# Shaping a nanobody against a bacterial DUF2249 protein

The site on this bacterial DUF2249 domain-containing protein poses a mixed chemical problem. Across a helix, a strand and nearby loops, nonpolar side chains lie among acidic and polar ones. A binder has to shield the oily groups from water without leaving buried polar groups short of partners. All structures and binding outcomes here come from computation rather than experiment.

Target sequence: MAPEASTLDVREISPRERHPLIFQSFEDLTPGQSFTLVNDHDPKPLYYQLMAEHPGQAGWEYLESGPEVWQVRITRLAN

Starting nanobody: EVQLVESGGGVVQPGGSLRLSCVASRIIVSSSSLAWYRQTPGNQRDWLATIFTSGSTFYADSVKGRFTVSRDNAKNTVYLQMNSLRPEDTALYYCRDFIRSYWGQGTLVTVSS

Predicted complex (target, then binder):
Amino acid sequence: MAPEASTLDVREISPRERHPLIFQSFEDLTPGQSFTLVNDHDPKPLYYQLMAEHPGQAGWEYLESGPEVWQVRITRLAN
Amino acid sequence: EVQLVESGGGVVQPGGSLRLSCVASRIIVSSSSLAWYRQTPGNQRDWLATIFTSGSTFYADSVKGRFTVSRDNAKNTVYLQMNSLRPEDTALYYCRDFIRSYWGQGTLVTVSS
Repeated sequence: MAPEASTLDVREISPRERHPLIFQSFEDLTPGQSFTLVNDHDPKPLYYQLMAEHPGQAGWEYLESGPEVWQVRITRLAN
Repeated sequence: EVQLVESGGGVVQPGGSLRLSCVASRIIVSSSSLAWYRQTPGNQRDWLATIFTSGSTFYADSVKGRFTVSRDNAKNTVYLQMNSLRPEDTALYYCRDFIRSYWGQGTLVTVSS
């Protein structure tokens, strides 16, 4: 299977429904894998929740910081 | 190349039911997160439901309790069971790979008397 960019674009999803989908997508990652979150607002509240619930297990890298498009690479860290 | 082919759309009366199918090729449905979206003319596509690799399912509030997403791994197919259909459910329905952004061509559902 060839490597592909993994992108979760939540701009077509109602804001109140986004967090559960993003968390399940993170929990489905195997260690070392990542996906890029594409959002229409800064997903910083998600960052704090992810770090609290999965301490030491999540990587977070802004790839684009708005104002209209926000992209963050979210990684499930290998131990 | 990855292909997702939707089918099962049609015309149905309000209160009726339809089952949509999404047949996948070049990806394995049991190892993919697949989602259903719909779109009406002039509007943004709306997310409806996702089935994750674990089998966990998530639904938009507008369809929760009426629509059910499921899969048949032997047929490499994801289904959307739509019950209690309303005229506002009239739309072009799409299957997509939730993470890798592959889209089908859509299947039309019309709910009218």

Numbering is sequential along each chain, with no antibody scheme applied. At the start, the binder's F52 and F58, in the CDR2 loop, rest against the target helix around L21. Its CDR3 residues F98 and I99 meet target L8 on the strand, and framework W47 shares a backbone hydrogen bond with target E12. Each candidate adds mutations to the current lead, the best nanobody so far.

## The helix face and the neighbouring strand

F52L with F98L gives a large predicted loss. In the lead, F52 covers target L21, Q24, S25 and D28, while F98 touches target L8, I13 and L21. The candidate cannot be placed reliably, so its contacts are unknown. Leucine remains nonpolar but may lack the breadth of these rings.

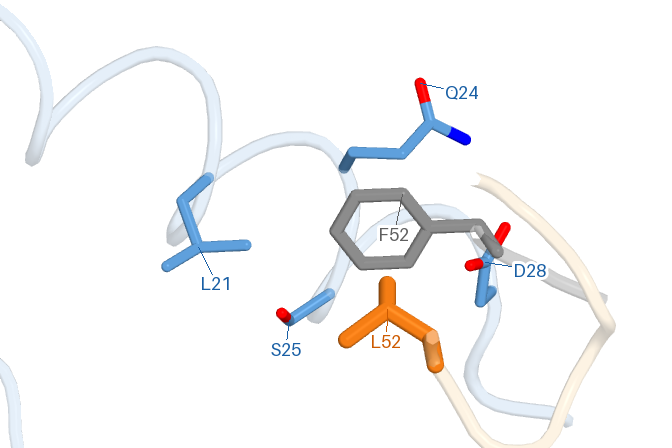
F52L is shown with the old side chain in gray, the new in orange, and target L21, Q24, S25 and D28 in blue. Throughout, dashed lines are the polar contacts of just the one model drawn; the discussion ignores those that don't recur across predictions.

S56K with I99L scores above the current lead, and both mutations are carried forward. In CDR2, K56 only grazes target Q24, as serine does. L99 keeps the backbone hydrogen bond to target T7 and the contact with L8, but gives up S6. These contacts do not explain the gain.

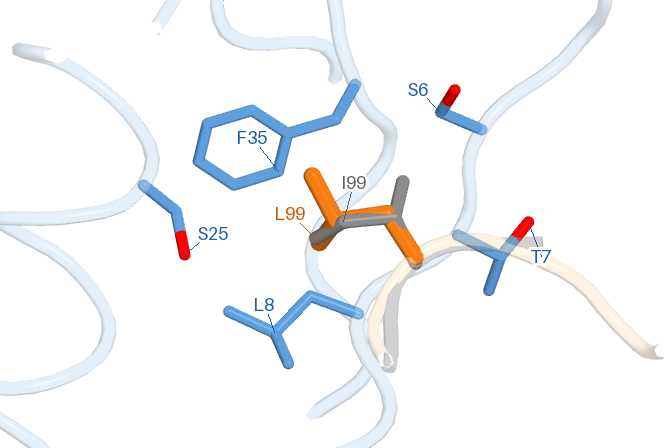
I99L appears beside target S6, T7, L8, S25 and F35.

F52I with the CDR3 mutation R100K is predicted to be very harmful. No dependable binding geometry emerges. The lead's R100 only brushes target E4, S6 and T7, and lysine retains its charge, so removing the F52 ring from the helix is the likelier cause.

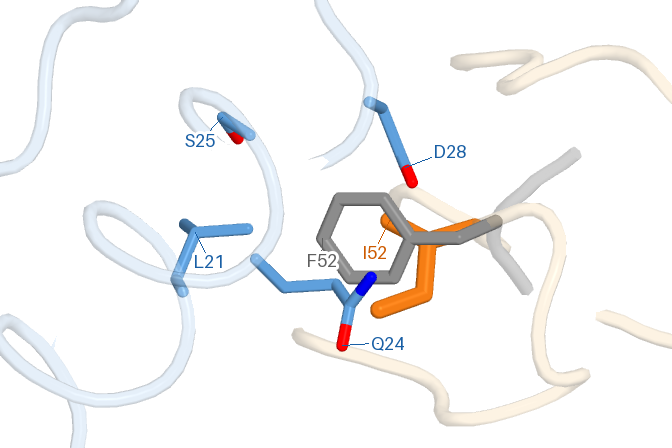
F52I is shown with target L21, Q24, S25 and D28.

With T53Y and L99V, predicted binding is reduced. In CDR2, T53 hydrogen bonds to target D28, whereas tyrosine leans against that residue and bonds to its backbone. V99 holds the backbone bond to target T7 but loses L8. Valine may be too short here, although either mutation could contribute.

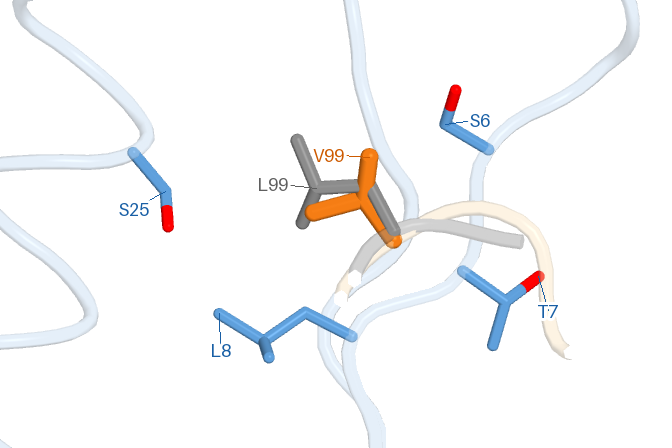
L99V appears with target S6, T7, L8 and S25.

F52Y with F98M scores below the current lead. Y52 preserves the helix contacts and adds hydrogen bonds to target S25 and the L21 backbone. M98 keeps target L8 but loses I13 and L21. The lost nonpolar contact may outweigh the new bonds, which come at the price of separating polar groups from water.

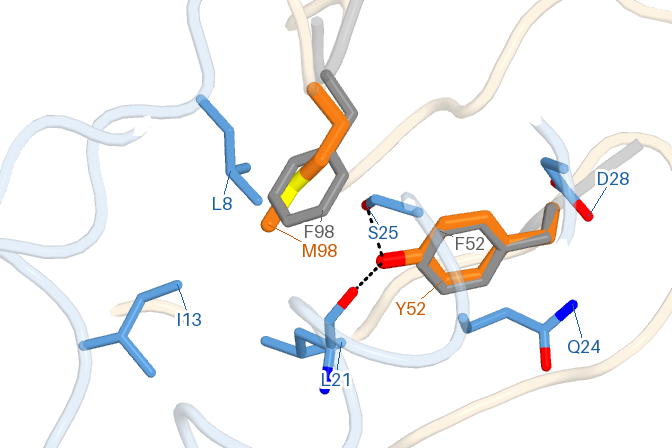
F52Y and F98M are shown among target L8, I13, L21, Q24, S25 and D28.

Combining S33R in CDR1 with F98T brings a large predicted loss. The binder's S33, at the fringe of target D28, becomes a long cation, while a small polar residue replaces the ring against target L8, I13 and L21. The resulting complex is too uncertain to tell whether arginine finds the acid. Losing the ring plausibly removes an anchor.

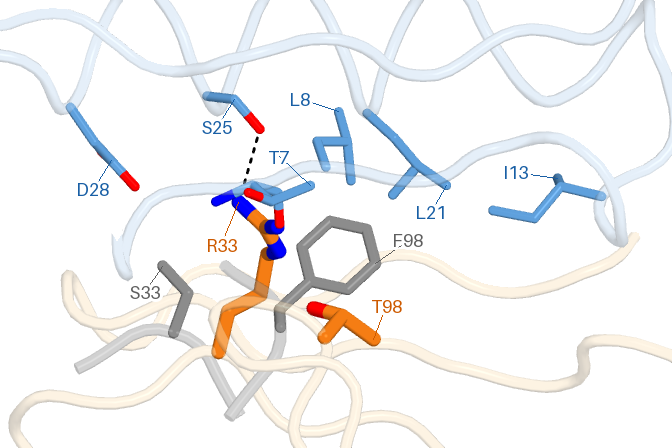
F98T and S33R appear with target T7, L8, I13, L21, S25 and D28.

T57I with L99F is predicted to be helpful, and this candidate becomes the lead. Neither residue at CDR2 position 57 makes lasting contact with the target. F99 retains the backbone bond to target T7 and the contact with L8, and also reaches S6 and S25. A ring spanning strand and helix is a reasonable explanation, though an indirect effect of I57 remains possible.

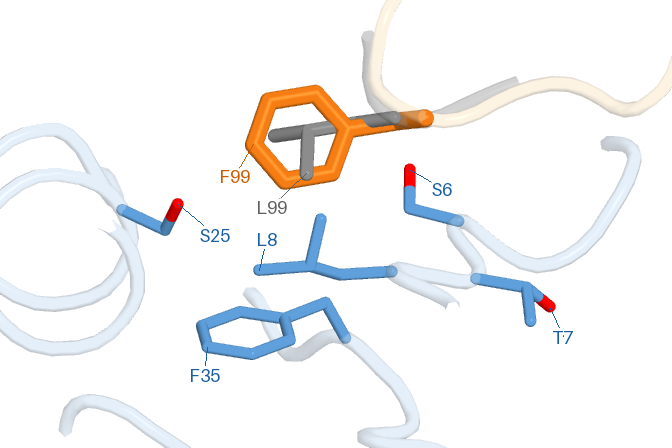
L99F is shown beside target S6, T7, L8, S25 and F35.

## The polar rim and the CDR2 surface

K56N with R100I leaves predicted binding essentially unchanged, so the lead stays. N56 turns a glancing contact with target Q24 into a hydrogen bond. In this lead, R100 lies against target E4 and hydrogen bonds to S6, while I100 only skims E4 and T7. The effects may cancel, or both may be small.

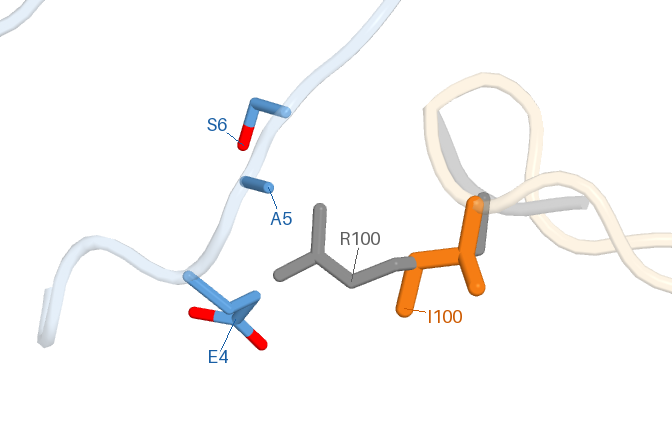
R100I appears with target E4, A5 and S6.

I57T with F58E scores far below the current lead. Position 57, back to threonine, still has no stable target contact. F58 covers target P20, L21 and Q24, but glutamate keeps only L21, and its charge probably suits this largely nonpolar patch poorly. The binder's W47 also loses its backbone bond to target E12, although its T53 gains a hydrogen bond to target D28.

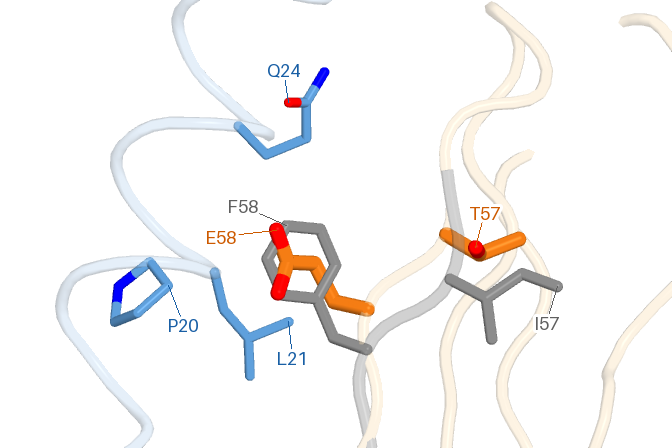
F58E and I57T are shown with target P20, L21 and Q24.

Predicted binding is sharply reduced by F58N with F98W. N58 gives up target P20 and Q24. W98 keeps target L8 and L21 and hydrogen bonds to S25, but loses I13. Again the binder's W47 loses its backbone bond while T53 gains bonds to target D28. Added polar links seem a poor exchange for the original fit of the rings.

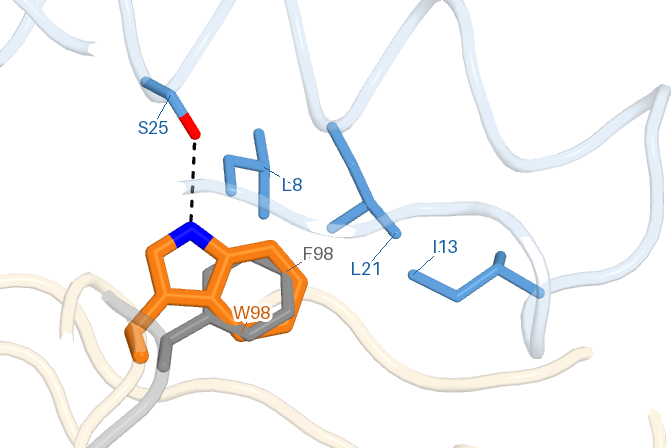
F98W appears among target L8, I13, L21 and S25.

S54H with F58L is a predicted loss. In CDR2, H54 settles against target D28, which serine hardly reaches. L58 holds target P20 and L21 but not Q24, and the binder's W47 loses its bond to target E12. Leucine's nonpolar surface may replace part of the ring, which would fit a milder loss than in the glutamate and asparagine candidates.

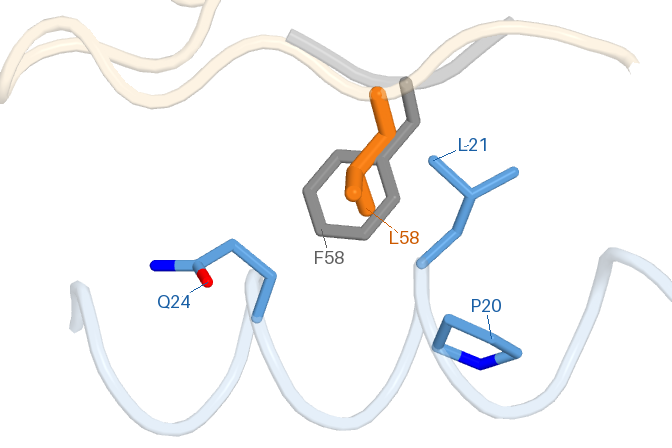
F58L is shown beside target P20, L21 and Q24.

F58A with F99I is predicted to be strongly harmful. Alanine retains just a trace of contact with target L21. I99 keeps the backbone bond to target T7 and touches S6 and F35, but loses L8 and S25. The binder's S33 and T53 gain hydrogen bonds to target D28, apparently too little to offset removing both rings.

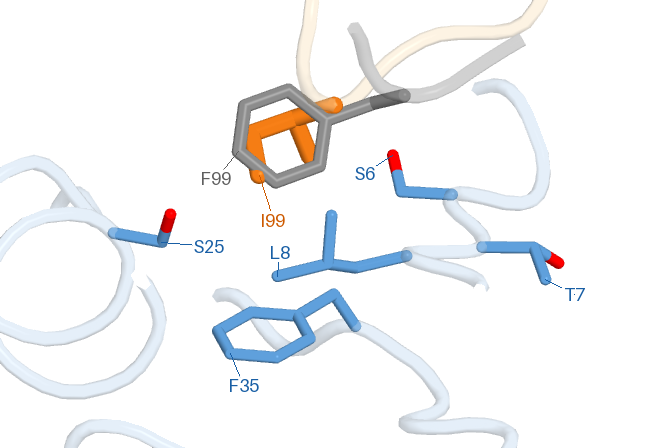
F99I appears with target S6, T7, L8, S25 and F35.

## The acidic end of the helix

F52I with S54D produces a large predicted loss. The model settles on no trustworthy arrangement. Isoleucine removes the ring that covers target L21, Q24 and S25 in this lead, and aspartate puts a negative charge at a position near target D28. Lost packing and charge repulsion could both contribute.

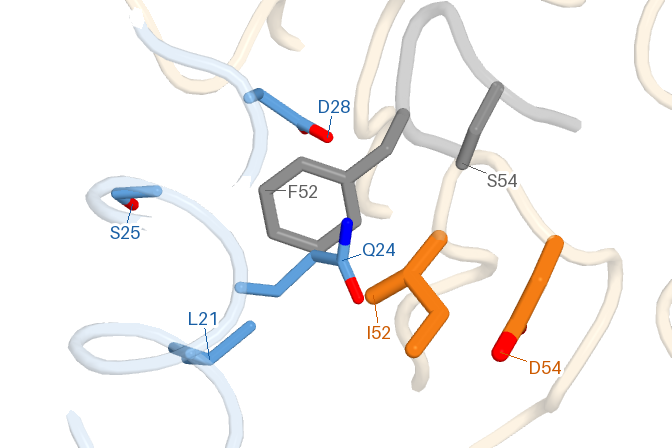
F52I and S54D are shown with target L21, Q24, S25 and D28.

With S32V and T53R, predicted binding is improved, and both mutations join the lead. CDR1 position 32 has no persistent target contact before or after. T53 only grazes target D28 in the outgoing lead, whereas R53 hydrogen bonds to its backbone. A positive charge may also suit this acidic region, but no salt bridge from R53 appears, and the share due to V32 is unknown.

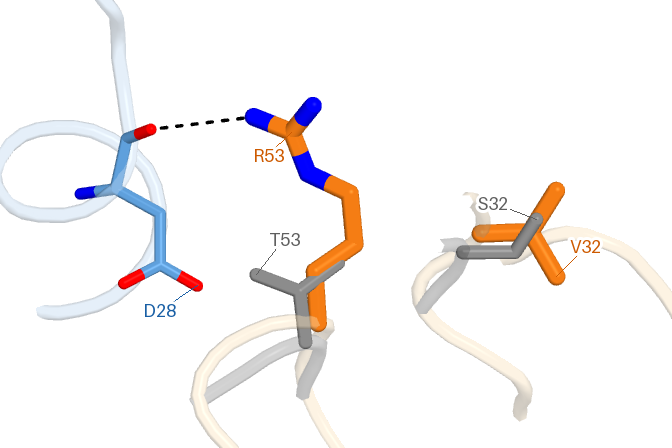
T53R and S32V appear with target D28.

F52K with F58L scores far below the current lead. The nanobody shifts: K52 leaves target L21, S25 and D28, bonds to the Q24 backbone and forms a salt bridge with E27, while L58 touches only target Q24. The binder's W47 loses its hold on target E12, I13 and L21. Its Y37 and Q44 now meet target I13, and its S33 bonds to target D28. These new contacts seem unable to repay the lost packing around target L21.

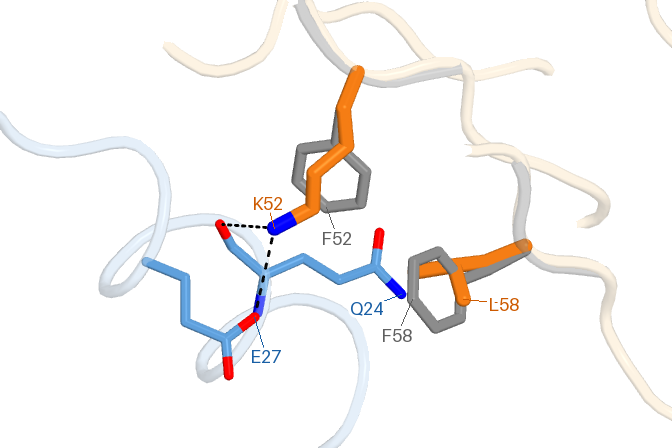
F52K and F58L are shown with target Q24 and E27, with the old binder laid onto the new pose.

## The aromatic contacts and their polar borders

F58Y with R100K is predicted to be harmless but no better, and the lead is retained. Y58 preserves the contacts with target P20, L21 and Q24 and adds a hydrogen bond to Q24. K100 keeps the salt bridge that arginine now makes with target E4, but loses a bond to the A5 backbone. Conserving the ring and the charge probably explains the tolerance.

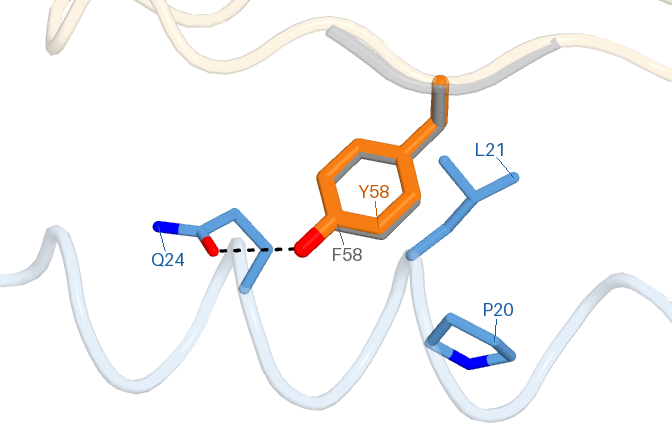
F58Y appears beside target P20, L21 and Q24.

S54H with R100H scores about level with the current lead and is not adopted. H54 loses serine's hydrogen bond to target D28, and H100 loses the links to target E4 and A5, leaving only light contact. Other contacts rearrange: binder Y37 meets target E12 and binder K56 bonds to target Q24, while R53 loses its bond and F99 parts from target F35. The lost rim bonds may be worth little, or the new contacts may compensate.

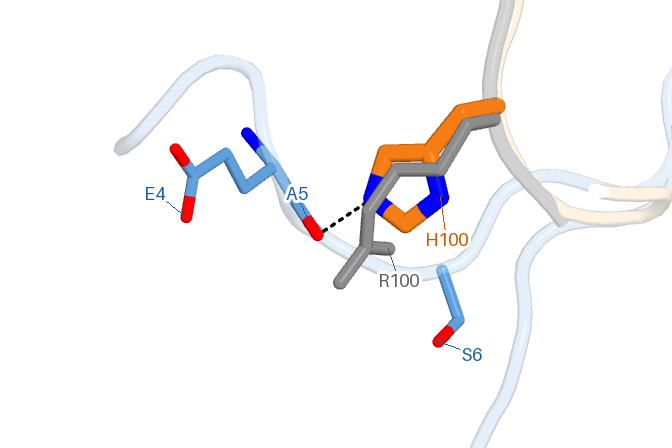
R100H is shown with target E4, A5 and S6.

A large predicted loss follows from F52W with F99V. The bulkier W52 keeps target L21, Q24 and D28 but loses S25. V99 retains the backbone bond to target T7 while giving up S6, L8, S25 and F35, and the binder's W47 loses its backbone bond. Binder S33 and R53 gain links to target D28, including a salt bridge from R53, yet the lost packing appears to matter more.

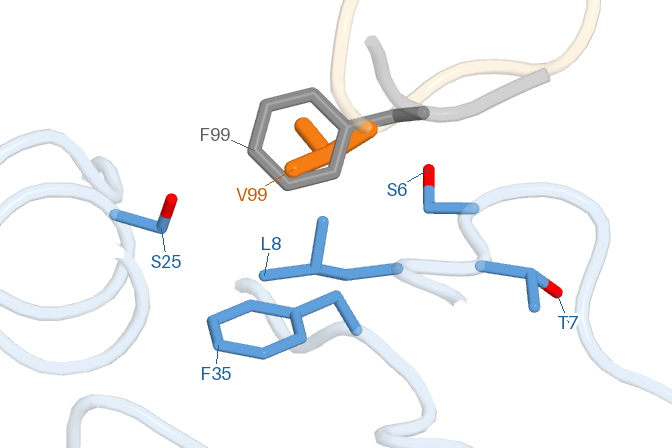
F99V appears with target S6, T7, L8, S25 and F35.

F52E with S54Q greatly reduces predicted binding. The candidate's placement is uncertain, so only the old contacts offer guidance. Glutamate replaces the ring over target L21 with a charge that target D28 could repel, and the longer glutamine may not reproduce serine's hydrogen bond to that acid.

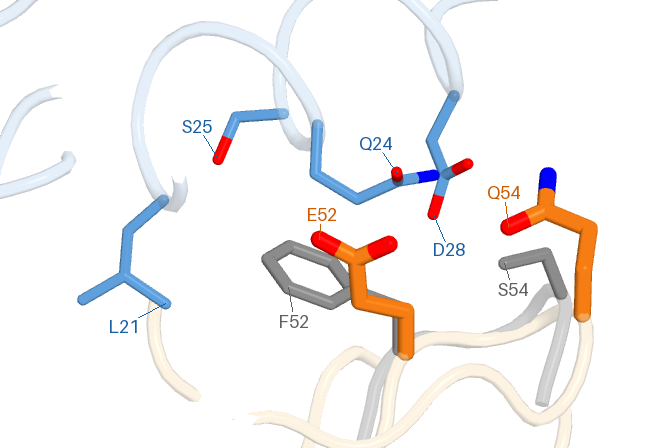
F52E and S54Q are shown with target L21, Q24, S25 and D28, with the variant laid onto the earlier design's pose.

## The interface as a whole

The best design carries S32V, T53R, S56K, T57I and I99F, the last reached by way of leucine. In predicted binding it scores far above the starting nanobody, and its interface is modelled with confidence.

Final nanobody: EVQLVESGGGVVQPGGSLRLSCVASRIIVSSVSLAWYRQTPGNQRDWLATIFRSGKIFYADSVKGRFTVSRDNAKNTVYLQMNSLRPEDTALYYCRDFFRSYWGQGTLVTVSS

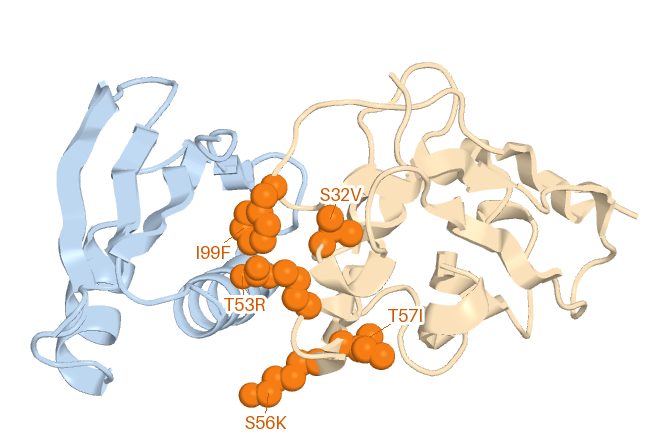
The whole final complex shows the target in pale blue and the binder in pale orange, with side chains that differ from the start as orange spheres.

Because the mutations come in pairs, the preferences at single positions are inferences. The predictions favor an aromatic core in which binder F52, F58 and F98 surround target L21. Every candidate that replaces F52 or F98 scores lower, even with another aromatic residue, while position 58 accepts tyrosine. Position 99 does best with phenylalanine: its backbone bonds to target T7 with every side chain tried, but the ring also spans strand and helix. Framework W47 supports this core, and its backbone bond to target E12 disappears only in candidates with a predicted loss.

The rim allows more variety. The predictions favor arginine at binder position 53 near target D28, at least alongside V32, and tolerate several side chains at 54, 56 and 100. They argue against shrinking the core rings, replacing them with charged or small polar residues, or trading their close packing for extra hydrogen bonds and salt bridges.